The target is an RCK C-terminal domain-containing protein from Actinomycetes, possibly just one domain of it.

Target sequence: MKSGRRIGVVAHRDGDIDLIVSKLEDPDACAAQVALTTDEAAVLANLLGAPQLVSRLNDDHRDMPGITTRQLPISDDSPYSGRTLGETQMRTRTKVSIVAVMRAGQLSPSPGPDFTFTAGDLLVVVGTPDGLDAAAKILTHG

Starting antibody Fv, numbered sequentially along each chain: VH: QVQLQQSGAELMKPGASVKISCKATGYDVAKYQMAWVKQRPGHGLEWIGEIVAEFDLINYNEKFKGKATFTADTSSNTAYMQLSSLTSEDSAVYYCARGGDRDSGMEYWGQGTTLTVSS VL: DIQMTQTTSSLSASLGDRVTISCRASQDINKNLNWYQQKPDGTVKLLIYYASYLLSGVPSRFSGSGSGTDYSLTISNLEQEDIATYFCQQDHSLSDTFGGGTKLEIK

Modelled complex:
Amino acid sequence: MKSGRRIGVVAHRDGDIDLIVSKLEDPDACAAQVALTTDEAAVLANLLGAPQLVSRLNDDHRDMPGITTRQLPISDDSPYSGRTLGETQMRTRTKVSIVAVMRAGQLSPSPGPDFTFTAGDLLVVVGTPDGLDAAAKILTHG
Amino acid sequence: QVQLQQSGAELMKPGASVKISCKATGYDVAKYQMAWVKQRPGHGLEWIGEIVAEFDLINYNEKFKGKATFTADTSSNTAYMQLSSLTSEDSAVYYCARGGDRDSGMEYWGQGTTLTVSS
Amino acid sequence: DIQMTQTTSSLSASLGDRVTISCRASQDINKNLNWYQQKPDGTVKLLIYYASYLLSGVPSRFSGSGSGTDYSLTISNLEQEDIATYFCQQDHSLSDTFGGGTKLEIK
């Protein structure tokens, strides 16, 4: 850690995970311990990984004015949880592209129309700001 | 049951404007991409641009900015393309096409509208 | 704009032949590539989307393949109704582009 803190991860056999952060003034002393379920750890992995991917994609699109990259979640109550990428009709309705899916910290690049979403998925999407706003509405409301 | 029916052939003089219609049946014209495509005799297909009226999303091919204007009328379920300041280069067949049900490609095409611009 | 190149503008083949039509993009388009058939009467049909997915109702003798910049359409067991011009099209960018087309004729 640049701050001088230590971060540790303890994986238990039952699937639970503890996230441990040391005190700044004493790296051997625990400042915080957060117990995470397997599902909570998967969401955290997506949150940590997706911004770096978005930043790299935005750098790659520097020469394409009006195009940006966002991350859009599949929530538990999304109409597309359990449905395929093609069923969103995302290109047809908003002209945005889903270029990757982050699931439990793992990247699925260039997903095809048959890729099936699950709750907790973090979609990496590319398009105009207005198109991305429309995409967010579709993923929430259908 | 998605069908696109375009307006009939047009004979126009240079400098005029024309409005080509694309009437949709089987779906709400505002909810899906409607693309417009140009084909001159002996040439390939050329994308003019697209509209998604529900979200006010309009993209033009740079070559057609100022030439083409897209609108949609939800009450008649009809998309329109207006071409202005016509020249002989605008003589072509024009197609409307809707994006596909599987979110890729232009699956549904109109029959084409022939535009002839002559003095 | 992404340039789409179909180097073969015209192709002649016999009934029953297997033909392959090529399409090259000027940059990686991540399989965002579609194939269209235009009959002599002007009718346009989508055949293949996302490089390799066959549209419902399109005969199984049509197939698509490719990735990155290089894509192809294959027609096996060529039939008379396959006389048409075939276009590739990318929808990777906001500004779609078509290839120049490949006219298929039966000897």

All structures and binding outcomes here are computer predictions, not measurements.

In CDR-H2, VH N59 only grazes the target's K95. Is complex formation favored or disfavored by VH N59H? Favored, in the prediction, and this variant becomes the running best. The histidine lies against K95, and its broader ring probably covers the lysine better. VH F55 also reaches the target's K137, while VH Y32 and Q33 lose hydrogen bonds.

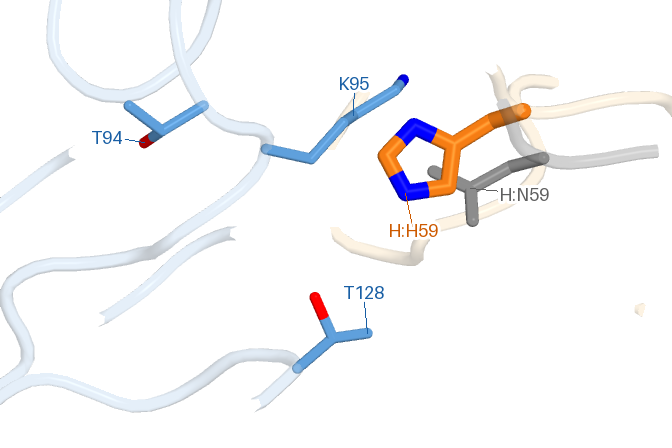
VH N59H near the target's T94, K95 and T128, with the old side chain gray, the new one orange and the target's residues blue. Throughout, dashed lines are the polar contacts of just the one model drawn; a bond that most other predictions lack is treated as absent in the text.

VH D103, in CDR-H3, nestles against the target's G86, Q89 and R91, hydrogen-bonding to the backbone of R91 and T92 and to the T92 side chain. What is the binding verdict on VH D103M? Unfavorable: weaker predicted binding. Methionine contacts the target's L85 and P113 instead, which apparently cannot make up for the aspartate's hydrogen bonds.

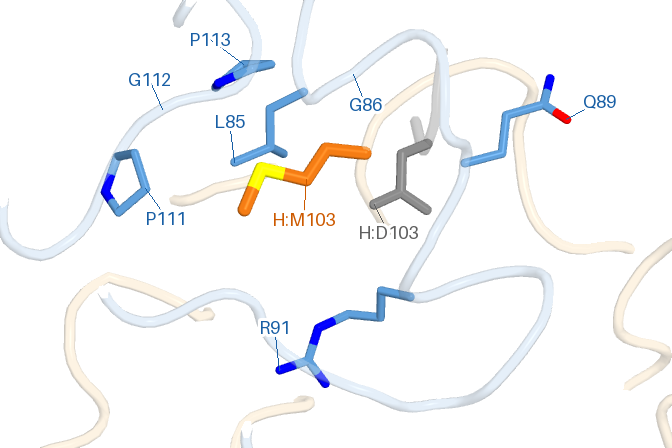
VH D103M with the target's L85, G86, Q89, R91 and P111 to P113.

VL N32, in CDR-L1, touches the target's R91 and hydrogen-bonds to it. Does VL N32D make the association less stable? No, computed stability is about the same, and N32 stays. A salt bridge to R91 replaces the hydrogen bond, perhaps an even trade once the cost of taking a charge out of water is paid.

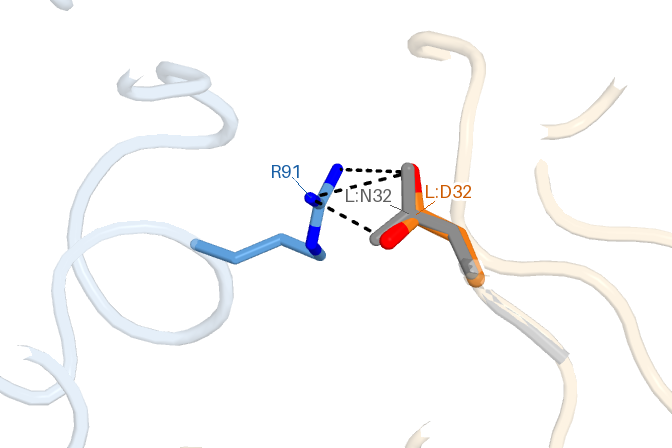
VL N32D beside the target's R91.

VL S93, in CDR-L3, just brushes the target's K95. True or false: relative to the running best, VL S93G would favor binding. True, as modeled, and the mutation is carried forward alongside VH H59. Glycine is equally marginal to K95, and VL N30 and L94 each lose a contact, so the contacts do not explain the gain. Glycine may let the loop adopt a more comfortable backbone shape.

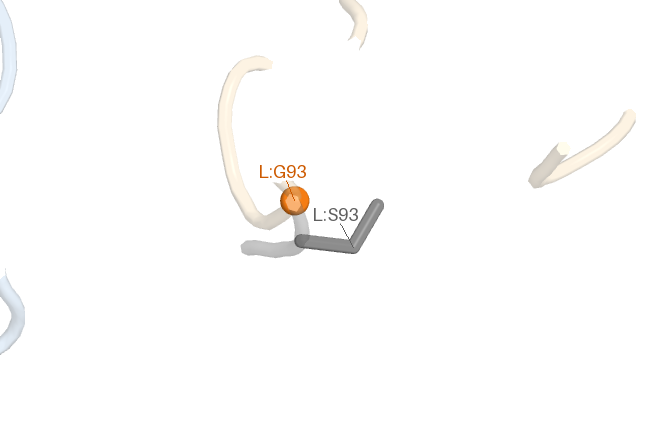
VL S93G, with no target residue close enough to be drawn.

VH D103 holds the target's R91 and T92 as before, and now shares a backbone hydrogen bond with its G86. Does VH D103S favor or disfavor complex formation? It is predicted to disfavor it. Serine makes only glancing contact with T92. Though polar, it is probably too short to stand in for a carboxylate that accepts several hydrogen bonds at once.

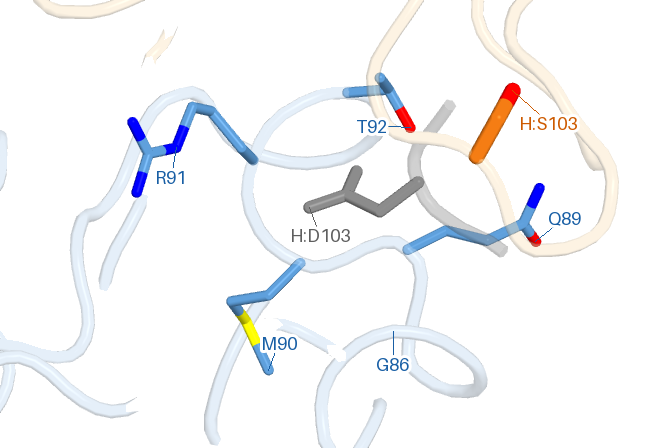
VH D103S with the target's G86 and Q89 to T92.

Nearby in CDR-H3, VH D101 skims the target's G86, E87 and Q89. What is the verdict on VH D101T? Unfavorable, with weaker binding expected. Threonine still skims G86 and Q89, but VH D103 shifts, losing its close fit against G86, Q89 and R91 while making other contacts. D101 may therefore matter mainly by shaping the loop.

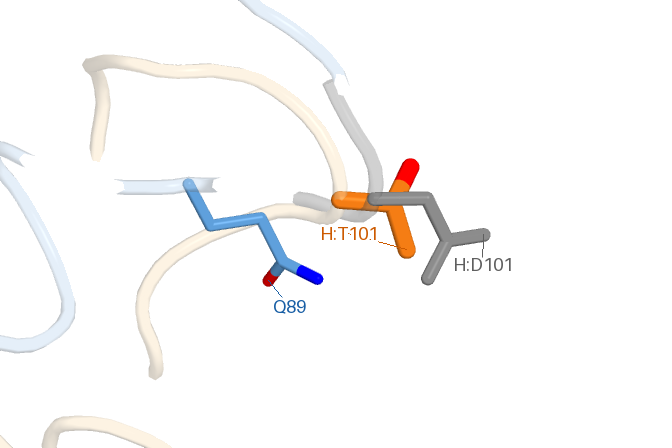
VH D101T near the target's Q89.

VH E50, in CDR-H2, rests against the target's K95 and forms a salt bridge with it. Does VH E50Q destabilize the association? No, the modeled association becomes more stable, and this variant is the new running best. Glutamine gives up the salt bridge and hydrogen-bonds to the backbone of the target's T92, while VH W47 settles against K95. With VL D96 already pairing with that lysine, a neutral hydrogen-bond donor may be more useful than a second acid.

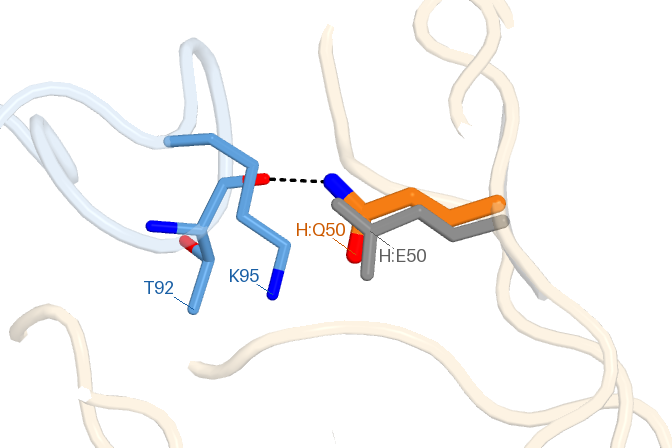
VH E50Q with the target's T92 and K95.

The ring of VL Y50, in CDR-L2, covers the target's G112 and P113. True or false: VL Y50E would improve on the running best. False; predicted binding is essentially unaffected, so the tyrosine stays. Glutamate keeps the P113 contact and loses G112, suggesting that the ring's extra coverage is worth little.

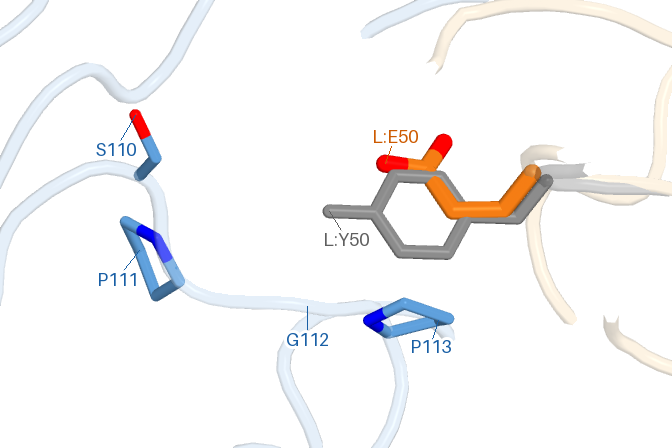
VL Y50E beside the target's S110 to P113.

The framework residue VL Y49 lies at the edge of contact with the target's P113. Is complex formation helped or hindered by VL Y49I? Hindered, according to the prediction. Isoleucine sits more closely against P113, but VH D103 loses its hydrogen bonds to the target's T92, even as it gains a salt bridge to R91. The tyrosine plausibly helps hold CDR-H3 in position.

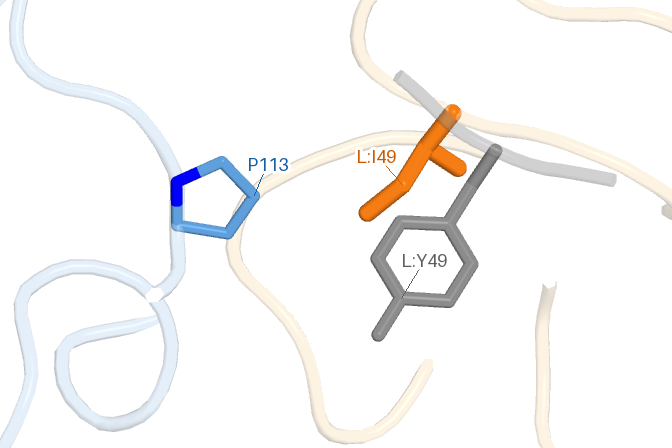
VL Y49I next to the target's P113.

VH E54, in CDR-H2, forms a salt bridge with the target's R93. How does binding fare with VH E54Q? The computed verdict is indifferent, and E54 is retained. Glutamine only brushes the target's R93 and G142. The lost bridge seems to contribute little, as is common for charge pairs exposed to water.

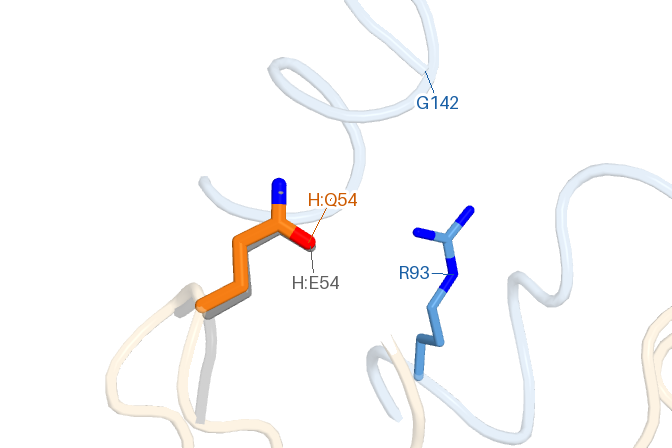
VH E54Q with the target's R93 and G142.

VL Y50 still lies over the target's G112 and P113. Does VL Y50W make the association less stable? No, predicted stability hardly moves, and the running best stands. Tryptophan covers the same residues, so its larger ring seems to find nothing new. At the target's R91, VL N32 and D91 lose contacts while VL G93 gains a backbone hydrogen bond.

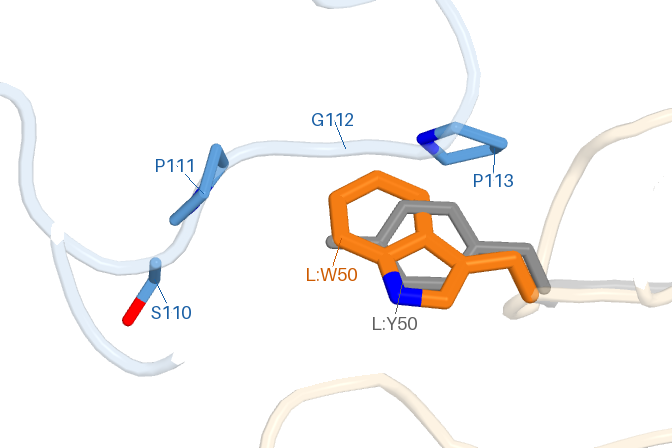
VL Y50W beside the target's S110 to P113.

True or false: VL Y50A, which removes the ring from the target's G112 and P113, would favor binding. False; modeled binding is about the same, and the mutation is not kept. Even alanine reaches P113. All the side chains tried here keep that contact, so the position appears to ask for little else.

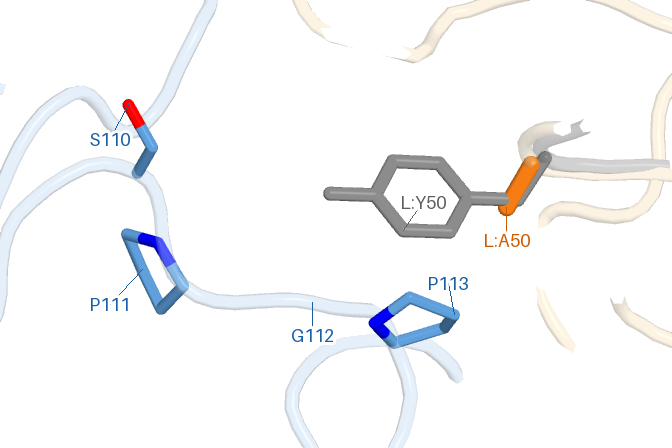
VL Y50A beside the target's S110 to P113.

VH R102, in CDR-H3, passes lightly by the target's T84, G86, E87 and D114. Is complex formation favored or disfavored by VH R102Y? Neither, in the prediction, so arginine remains. Tyrosine hydrogen-bonds to the target's T84, D114 and P113 backbone, and leans on G86, E87 and P113. These gains may be offset by losing a positive charge near two acidic residues.

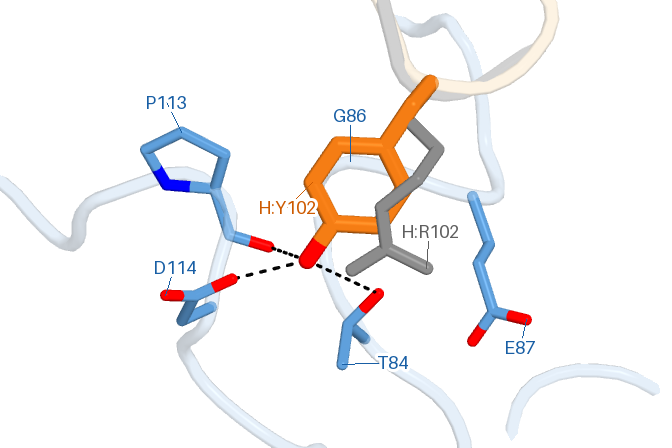
VH R102Y among the target's T84, G86, E87, P113 and D114.

VL N30, in CDR-L1, scarcely reaches the target's S110. What is the binding verdict on VL N30K? Indifferent: no real change is predicted, and N30 stays. Lysine is just as loosely associated with S110, and its charge finds no partner on the target.

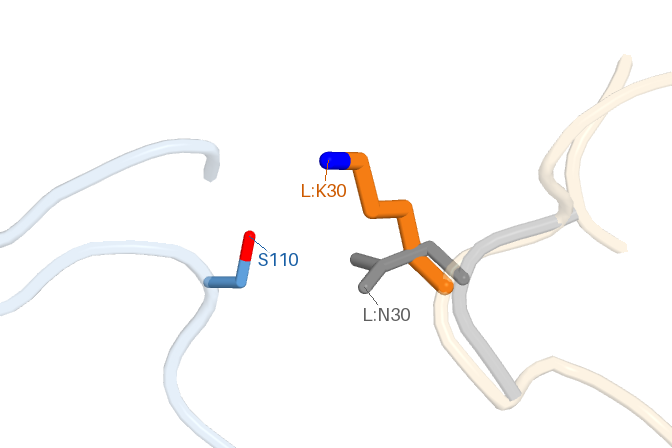
VL N30K near the target's S110.

VH G105, in CDR-H3, grazes the target's T92. Does VH G105Y lower the stability of the association? No, computed stability is much the same, and the running best is unchanged. Tyrosine presses against T92 and hydrogen-bonds to the target's K95, with some rearrangement around R91. There seems to be room for a ring, but the contacts do not explain why it brings no benefit.

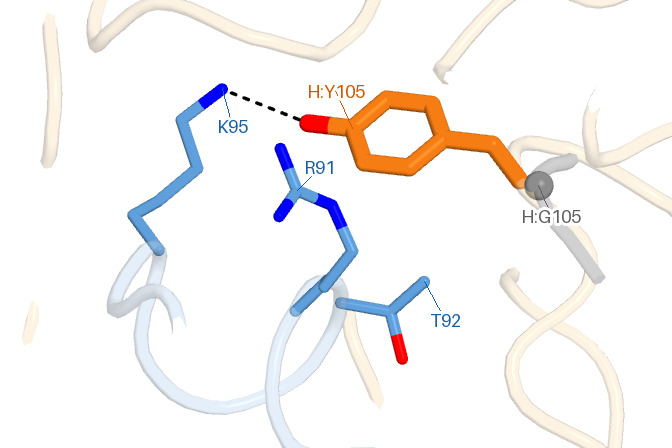
VH G105Y with the target's R91, T92 and K95.

VL Y53, in CDR-L2, lies against the target's P113 and D114 and hydrogen-bonds to the latter. True or false: relative to the running best, VL Y53F would favor binding. False; binding is expected to be unaffected, and tyrosine is kept. Phenylalanine preserves both ring contacts, so the hydroxyl's hydrogen bond appears dispensable.

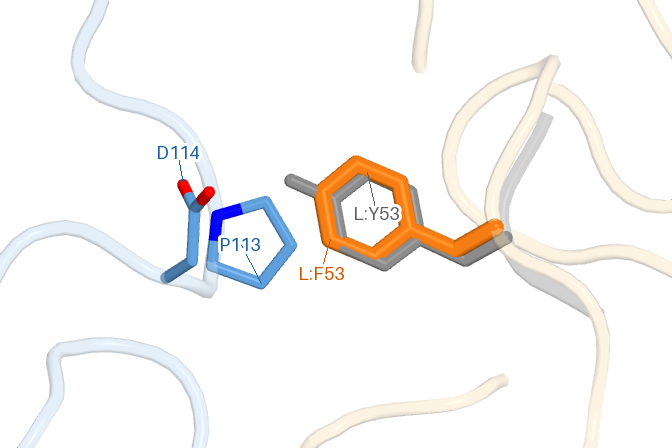
VL Y53F against the target's P113 and D114.

VH D103 retains its hydrogen bonds to the target's G86, R91 and T92. Does VH D103L favor or disfavor complex formation? It disfavors it, as modeled. Leucine only brushes G86 and T92, and VL N32 and D91 loosen their hold on R91. Leucine resembles aspartate in shape, so this result, like those for methionine and serine, points to a need for the carboxylate.

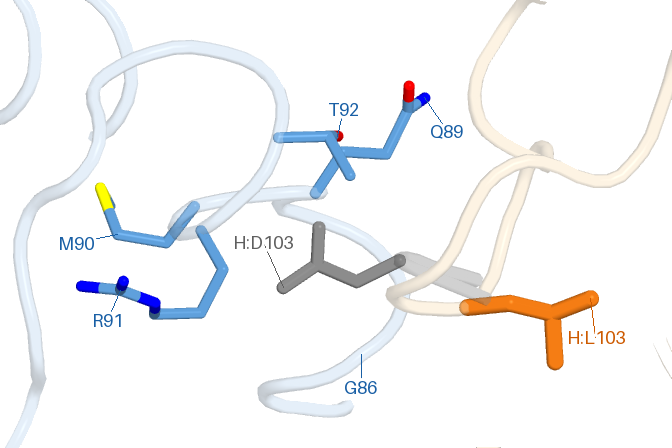
VH D103L with the target's G86 and Q89 to T92.

The best design overall combines VH N59H, VL S93G and VH E50Q. It is predicted to bind far better than the starting design, with a confidently modeled interface.

Its sequence: VH: QVQLQQSGAELMKPGASVKISCKATGYDVAKYQMAWVKQRPGHGLEWIGQIVAEFDLIHYNEKFKGKATFTADTSSNTAYMQLSSLTSEDSAVYYCARGGDRDSGMEYWGQGTTLTVSS VL: DIQMTQTTSSLSASLGDRVTISCRASQDINKNLNWYQQKPDGTVKLLIYYASYLLSGVPSRFSGSGSGTDYSLTISNLEQEDIATYFCQQDHGLSDTFGGGTKLEIK

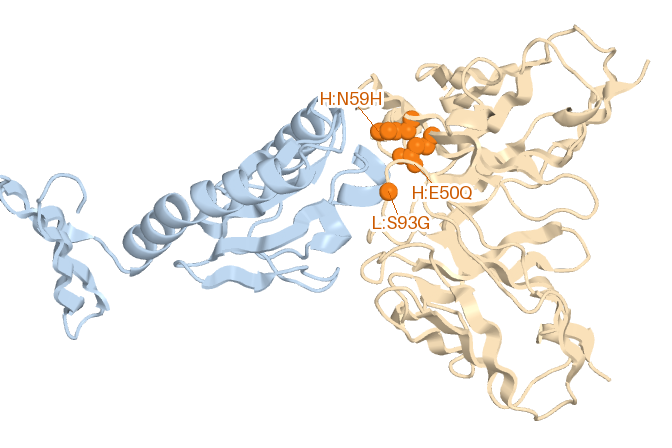
The whole final complex, with the target pale blue, the binder pale orange and the side chains that differ from the start as orange spheres.

The predictions favor a binder centered on the target's stretch from Q89 to K95. They want aspartate at VH 103 to hydrogen-bond with R91 and T92, and a neutral amide at VH 50 for the T92 backbone. Around K95 they favor histidine at VH 59, with VL D96 supplying the salt bridge and glycine nearby at VL 93. VH F55 and L57 add hydrophobic contact with the target's helix from D130 to I138, though neither position is varied here.

Avoid hydrophobic or shorter replacements for VH D103, and be wary of changing VH D101 or VL Y49, whose mutations disturb D103 and weaken predicted binding. VL 30, 32, 50 and 53 and VH 54, 102 and 105 tolerate the replacements tried, but extra bulk, hydrogen bonds or salt bridges there bring no predicted gain.